Q: The target is a bacterial malate dehydrogenase, possibly just one domain of it, and the binder is an antibody Fv.
Target sequence: MAKKALVKLNKQNLSFDNDRGQNLKLLNINPNSMNLDVAIYEKNLFIKNSTIAFAHIPKKLKAKIKPLC
Starting design: VH: EVQLQQSGAELVKPGASVKLSCKASGYTSTDYLMYWVKQRPGQGPEWIGEIHVGKGVTKFNEKFKSKATLTVDKSSSTAYIQLSSLTSEDSAVYYCSSDDSPPGTVSAFEYWGQGTTLTVSS VL: DVVMTQTPKFLLVSAGDRVTITCKASQSVESFLAWYQQKPGQSPKLLIYYASIRHTGVPDRFTGSGYGTDFTFTISAVQAEDLAVYFCQQYLSYPLTFGGGTKLEIK

In silico complex, binder last:
């Protein structure tokens, strides 16, 4: 089974807000693991980078991202 | 294409201060971060801190917080680092660096200036 | 602070050899790891980011892999022009930290 390359998402300008008041901007998805790399912001200030699972993003974004994988 | 041009080499005495510059070209906005890096011979680089060019907001490595001051002149797209109370430990090459990530996001350092050599000699 | 430990510190190899450099993080940096090449007298050059993505224009012989704490950088067939110091860097969280570097020399 061939490994798929990371899919870059940063130019698609996709983001969402979580329950902690943070905005998460989607950077990449790994189609093999279905993990996303995100940048986390609070009050428009960058806090840190992070990796999150595809299952944890809003359904609207899942629908946009899954066909790219 | 983004290019970073740094000021020339400096030879200074202990106890003095010095201000080094980094002029950016090729950006279409001021919505980006400029990083500063110290590298002594034979050692890995050390991140000093960063400044958001448009907003002037800074973040520092705690190790350098009392040593370094970061400023920016956004009209000329020029960032500055001032190093105070210089000692021989401050002798190093100083780089500015930036990236092409989403605005205000920390990412890998894609663009590097040519470096400025600072020599602190008694 | 996340401490990045590189091994080995020095390599002397022949052209055509396979080179492997390891970077270990003191705590997980997930996939947020970059590799740089610094040729003598030059500023660093970004080769790899997100642990495995080659930056634009970087030859295929340079590869990176890993996740979490253990990362590997490989040159599949070393060329004379690859003489440089190589170092890793994490950018998951502040403070941003670099490895100590690996000096590569070719016989």
């Amino acid at each position: 089974m061939a490994k798929k390359a990371l899919v870059k998402l940063n130019k698609q300008n996709l983001s969402f807000d979580n329950d902690r008041g943070q905005n998460l901007k989607l950077l990449n998805i790994n189609p093999n693991s279905m993990n996303l790399d995100v940048a986390i912001y609070e009050k428009n200030l960058f806090i840190k980078n992070s990796t999150i699972a595809f299952a944890h993003i809003p359904k609207k974004l899942k629908a946009k991202i899954k066909p790219l994988c | 294409e983004v290019q970073l041009q740094q000021s020339g080499a400096e030879l200074v005495k202990p106890g003095a201060s010095v201000k080094l510059s980094c002029k950016a070209s090729g950006y279409t906005s001021t919505d980006y971060l400029m990083y500063w890096v110290k590298q002594r011979p034979g050692q890995g680089p050390e991140w000093i801190g960063e400044i958001h060019v448009g907003k002037g907001v800074t973040k520092f490595n705690e190790k350098f917080k009392s040593k370094a001051t970061l400023t920016v002149d956004k009209s000329s797209s020029t960032a500055y680092i001032q190093l105070s109370s210089l000692t021989s430990e401050d002798s190093a090459v100083y780089y500015c660096s930036s990236d092409d990530s989403p605005p205000g996001t920390v990412s890998a350092f894609e663009y590097w200036g040519q470096g400025t050599t600072l020599t602190v000699s008694s | 602070d996340v401490v990045m430990t590189q091994t080995p510190k020095f390599l002397l190899v022949s052209a055509g050899d396979r080179v492997t450099i390891t970077c270990k993080a003191s705590q997980s940096v997930e996939s947020f790891l970059a590799w740089y090449q610094q040729k003598p007298g030059q500023s660093p050059k970004l080769l790899i980011y997100y642990a495995s993505i080659r930056h634009t224009g970087v030859p295929d012989r340079f590869t990176g892999s890993g996740y979490g704490t253990d990362f590997t950088f490989t040159i599949s067939a070393v060329q004379a022009e690859d003489l440089a110091v190589y170092f890793c860097q994490q950018y998951l969280s502040y403070p941003l930290t670099f490895g100590g570097g690996t000096k590569l020399e070719i016989k």
How does the antibody sit?

A: Numbering runs sequentially along each chain. In CDR-H3, heavy Pro102 rests on target Lys25 and Leu27, while heavy Thr105 and Val106 cover target Phe46. Light Phe32 lies against target Asp37, Asn49 and Ser50, and the backbone of light Tyr91 and Leu92 hydrogen-bonds to target Asn49. Light CDR-L2 reaches target Leu6, Lys8 and Asn28. All structures and outcomes here are computed by a model, not measured.

Q: What does the first candidate, light p.Ser31Gln/p.Tyr94Phe, do?

A: Predicted binding is reduced, and no reliable pose emerges. Light Ser31 hydrogen-bonds to target Asp37, and light Tyr94 grazes target Phe46 and Ile47. Glutamine may be too long for that bond, or the tyrosine hydroxyl may matter; the pair cannot separate these. The starting design remains the template, the best so far, on which each candidate is built.

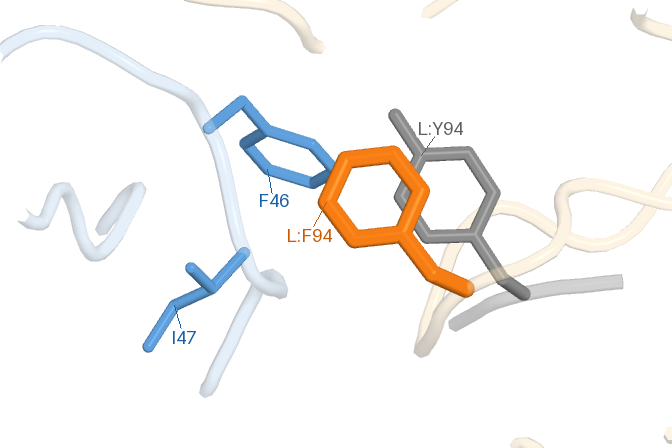
Light p.Tyr94Phe beside target Phe46 and Ile47, with the old side chain gray, the new one orange and target residues blue. Here and below, any dashes link polar atoms that lie close in one sampled model; a bond that most other predictions lack is treated as absent in the text.

Q: And light p.Ile53Leu, in CDR-L2?

A: This is a better predicted binder and becomes the template. Isoleucine touches target Leu6 and Lys8, whereas leucine keeps only Lys8, and heavy Thr105 picks up target Ala39. Moving the side chain's branch may let the antibody settle differently, though the contacts offer no clear explanation.

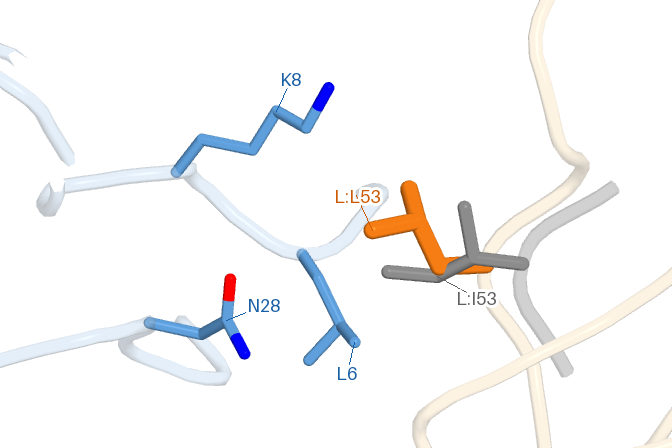
Light p.Ile53Leu with target Leu6, Lys8 and Asn28.

Q: What about light p.Phe32Val?

A: Predicted binding is sharply reduced, so phenylalanine stays. Its ring spans target Asp37, Asn49 and Ser50, a surface that valine is probably too small to cover. The model finds no dependable placement for this candidate.

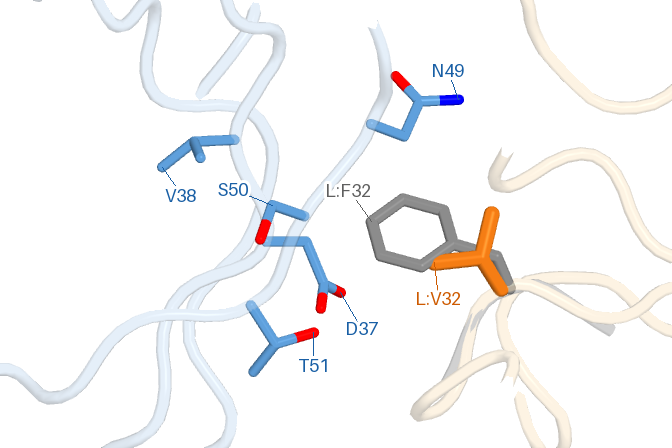
Light p.Phe32Val facing target Asp37, Asn49 and Ser50.

Q: How does light p.Leu92Tyr fare?

A: It is a much poorer predicted binder and is dropped. Leucine lies against target Asn49, and with tyrosine the pose becomes uncertain. A bulky ring may crowd the place where CDR-L3 approaches the target's strand.

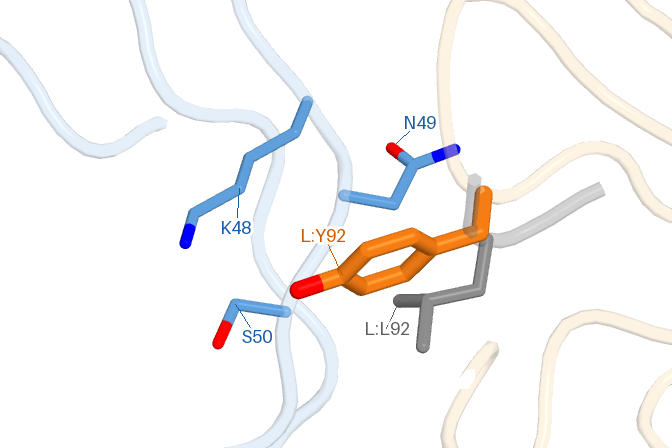
Light p.Leu92Tyr near target Lys48, Asn49 and Ser50.

Q: What happens with light p.Phe32Ile?

A: Predicted binding is greatly reduced, and the template stands. The ring's packing on target Asp37, Asn49 and Ser50 gives way to an unresolved pose. Isoleucine is larger than valine and strongly hydrophobic, which suggests that this patch needs a flat face as well.

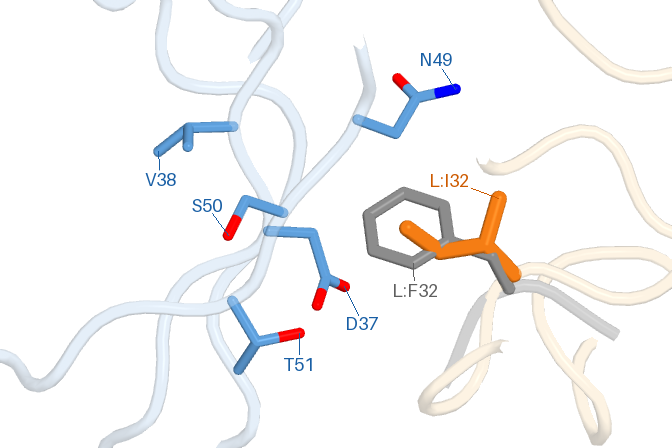
Light p.Phe32Ile alongside target Asp37, Asn49 and Ser50.

Q: What comes of heavy p.Ser101Glu/light p.Leu92Ser?

A: The result is a far better predicted binder, and both mutations enter the template. Heavy Ser101 has no stable contact, but glutamate reaches target Asn10 with a hydrogen bond. At light 92, leucine's packing on target Asn49 is exchanged for a backbone-to-backbone bond, seen also in the starting design; a small side chain may ease that approach. Some contacts disappear, including heavy Pro102 with target Lys25. Neither mutation can be credited alone.

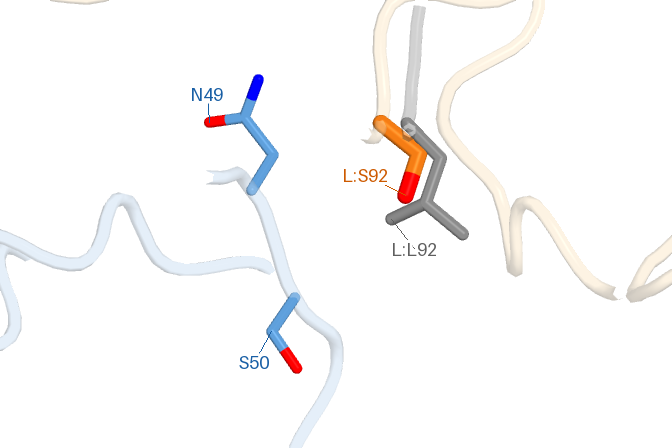
Light p.Leu92Ser next to target Asn49 and Ser50.

Q: And heavy p.Pro102Gln/light p.Tyr91Gln?

A: Predicted binding is heavily reduced, and neither is kept. Heavy Pro102 now only brushes target Asn10 and Tyr41, while glutamine there lies on target Lys25 and Leu27. Light 91 retains its backbone bond to target Asn49, but light Ser92 loses its own, and light Tyr50 leaves target Leu6 and Asp37. Losing either proline's rigidity or tyrosine's bulk could unsettle the loops.

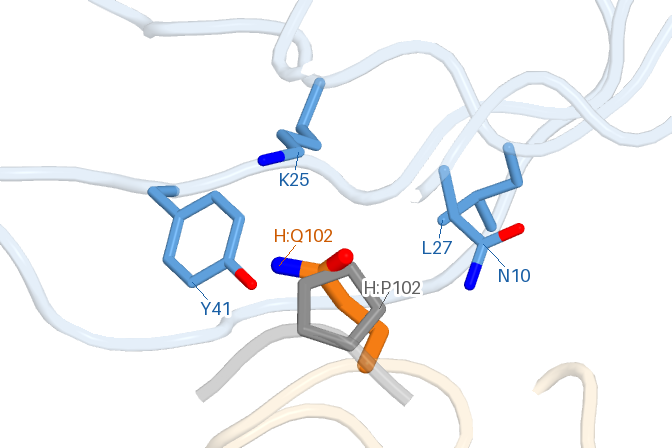
Heavy p.Pro102Gln among target Asn10, Lys25, Leu27 and Tyr41.

Q: What does heavy p.Val106Ala give?

A: A much poorer predicted binder, so valine remains. Alanine still touches target Phe46 and keeps the backbone bond to target Asn49, so the contacts explain little. Valine's extra methyl groups plausibly bury more of the target's aromatic ring.

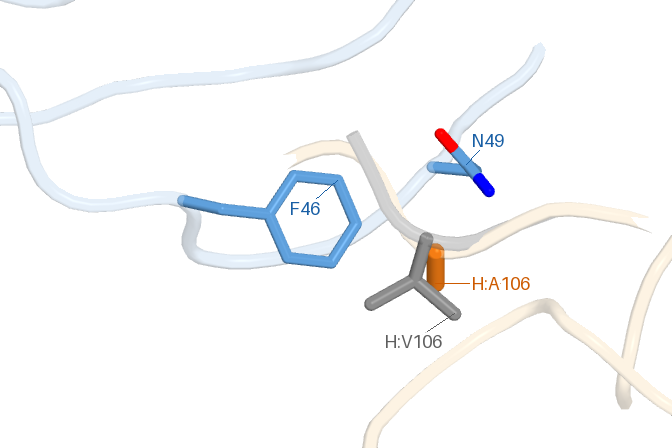
Heavy p.Val106Ala with target Phe46 and Asn49.

Q: How about light p.Glu30Asp, in CDR-L1?

A: Predicted binding is improved, making this the template. Both residues touch target Thr51 and bond to its backbone, but aspartate hydrogen-bonds to target Ser50, where glutamate only packs. Light Tyr67 also meets target Thr51, and light Ser92 adds a bond to the backbone of target Asn49. The shorter acid seems to fit this polar stretch more closely.

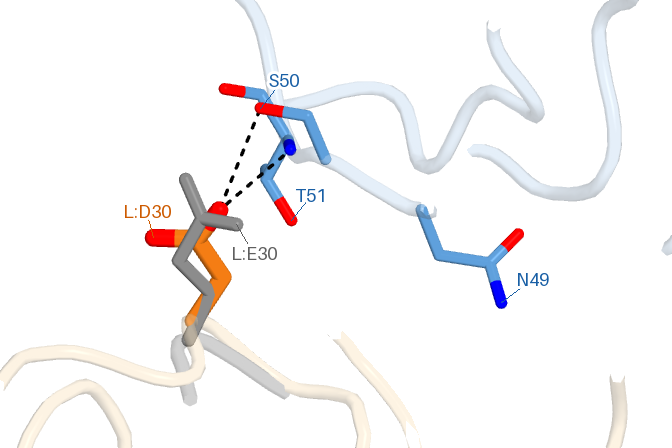
Light p.Glu30Asp beside target Asn49, Ser50 and Thr51.

Q: What is the effect of light p.Tyr91Phe?

A: Predicted binding is essentially unchanged, and the template keeps tyrosine. The bond to target Asn49 comes from the backbone and survives the swap, so the hydroxyl appears dispensable. Added packing on target Ala39 and Leu6 elsewhere brings no clear benefit.

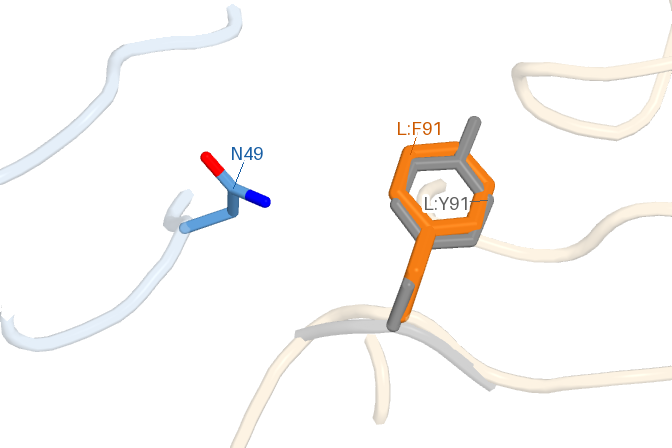
Light p.Tyr91Phe near target Asn49.

Q: And light p.Phe32Tyr?

A: This candidate is a far poorer predicted binder and is set aside. Phenylalanine sits on target Asp37, Asn49 and Ser50, yet adding just a hydroxyl leaves no trustworthy pose. Together with valine and isoleucine, this suggests a snug site that needs the ring and has no room beyond its tip.

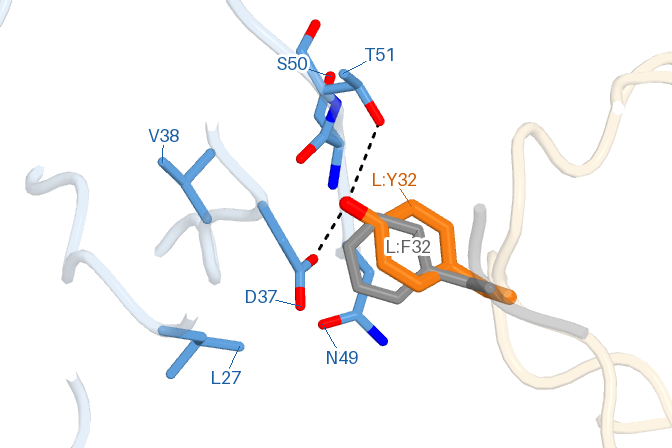
Light p.Phe32Tyr with target Leu27, Asp37, Asn49 and Ser50.

Q: Where does heavy p.Thr105Trp lead?

A: To strongly reduced predicted binding, so threonine stays. Threonine hydrogen-bonds to target Tyr41 and touches Phe46. Tryptophan spreads across target Asn10, Lys25, Leu27, Ala39 and Phe46 but gives up that bond, and light Asp30 loses its bond to target Ser50. Broader contact apparently cannot make up for a disturbed polar fit.

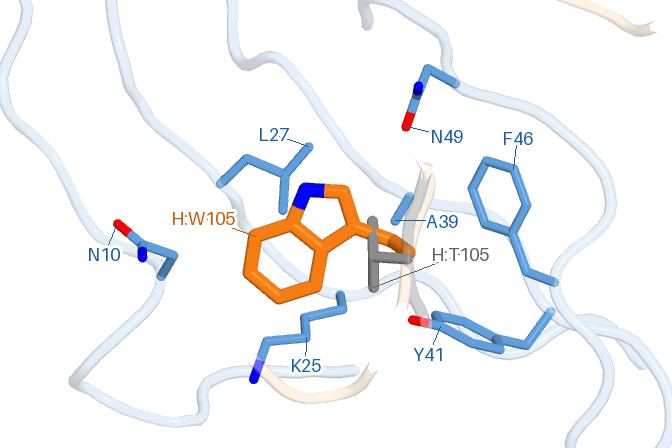
Heavy p.Thr105Trp amid target Asn10, Lys25, Leu27, Ala39, Tyr41 and Phe46.

Q: What about heavy p.Asp99Asn?

A: It makes a better predicted binder and is carried forward. Neither residue contacts the target consistently, so the effect is presumably indirect. Heavy Glu101 gains a salt bridge to target Lys8 and heavy Pro102 meets target Leu27, while light Tyr50 leaves target Asp37. Removing a nearby negative charge may help CDR-H3 position its glutamate.

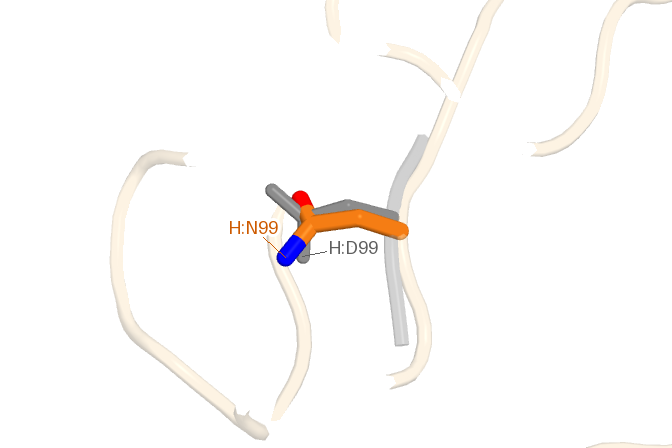
Heavy p.Asp99Asn, with no target residue close enough to be drawn.

Q: How does light p.Tyr49Glu, in the framework, compare?

A: Predicted binding stays about level, and the mutation is not adopted. Tyrosine's hydrogen bond to target Lys8 becomes a salt bridge, but heavy Glu101 loses its bridge to the same lysine, among other shifts. The acids may simply compete for one partner.

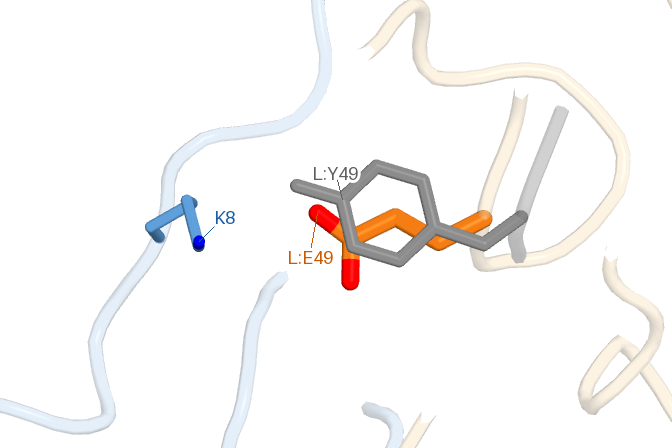
Light p.Tyr49Glu facing target Lys8.

Q: What does light p.Tyr94Ile do?

A: Predicted binding is much reduced, and tyrosine is retained. In this template its ring rests on target Phe46, which isoleucine scarcely reaches. Although some contacts form elsewhere, light Asp30 and Tyr49 lose their bonds to target Ser50 and Lys8, respectively. The aromatic pairing may help hold the whole light chain in place.

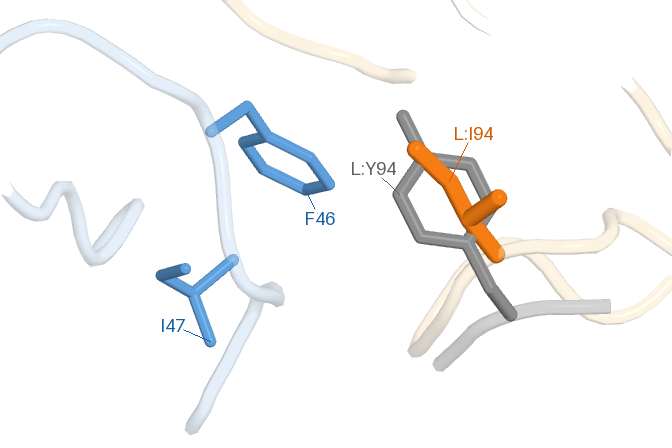
Light p.Tyr94Ile beside target Phe46 and Ile47.

Q: And light p.Ser31Asn?

A: There is little change in predicted binding, so serine stays. Asparagine preserves the hydrogen bond to target Asp37, suggesting that either short donor serves.

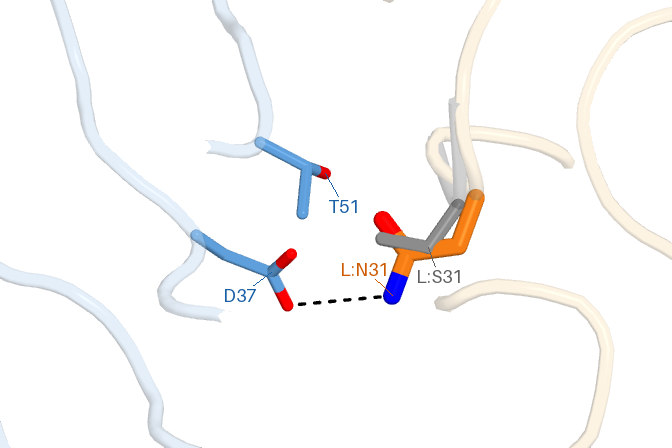
Light p.Ser31Asn with target Asp37 and Thr51.

Q: Which design is best overall?

A: The one carrying heavy p.Asp99Asn/p.Ser101Glu and light p.Glu30Asp/p.Ile53Leu/p.Leu92Ser. It is a far better predicted binder than the start, with a confidently modelled interface.
Final design: VH: EVQLQQSGAELVKPGASVKLSCKASGYTSTDYLMYWVKQRPGQGPEWIGEIHVGKGVTKFNEKFKSKATLTVDKSSSTAYIQLSSLTSEDSAVYYCSSNDEPPGTVSAFEYWGQGTTLTVSS VL: DVVMTQTPKFLLVSAGDRVTITCKASQSVDSFLAWYQQKPGQSPKLLIYYASLRHTGVPDRFTGSGYGTDFTFTISAVQAEDLAVYFCQQYSSYPLTFGGGTKLEIK

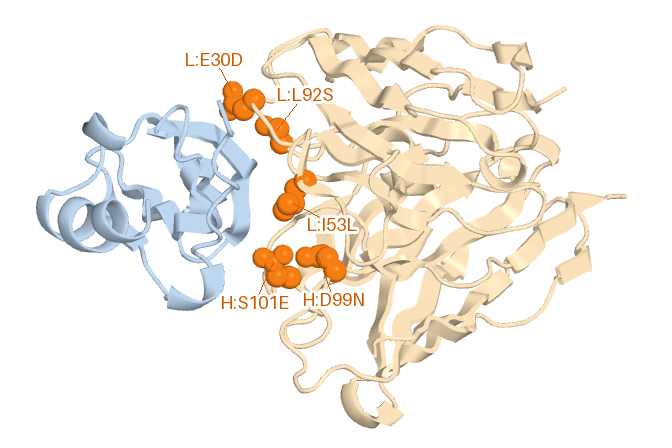
The whole final complex, with the target pale blue, the binder pale orange and side chains that differ from the start as orange spheres.

Q: What does this target want from a binder?

A: The predictions favor close-fitting side chains around target Asn49 to Thr51: phenylalanine at light 32, a short acid at light 30, and backbone bonds from light 91 and 92. Either tyrosine or phenylalanine suits light 91, and serine or asparagine at light 31 serves target Asp37.

Around target Phe46, they favor valine at heavy 106, tyrosine at light 94, and threonine at heavy 105, which also bonds to target Tyr41. Toward target Lys8 and Asn10, they favor glutamate at heavy 101, supported by neutral asparagine at heavy 99, with leucine at light 53. Heavy Glu101 and light Ser92 are supported only as a pair.

The predictions argue against branched side chains or tyrosine at light 32, bulky rings at light 92 or heavy 105, shrinking heavy 106, isoleucine at light 94, and glutamines at heavy 102 and light 91 together. Another acid aimed at target Lys8 brings no expected gain.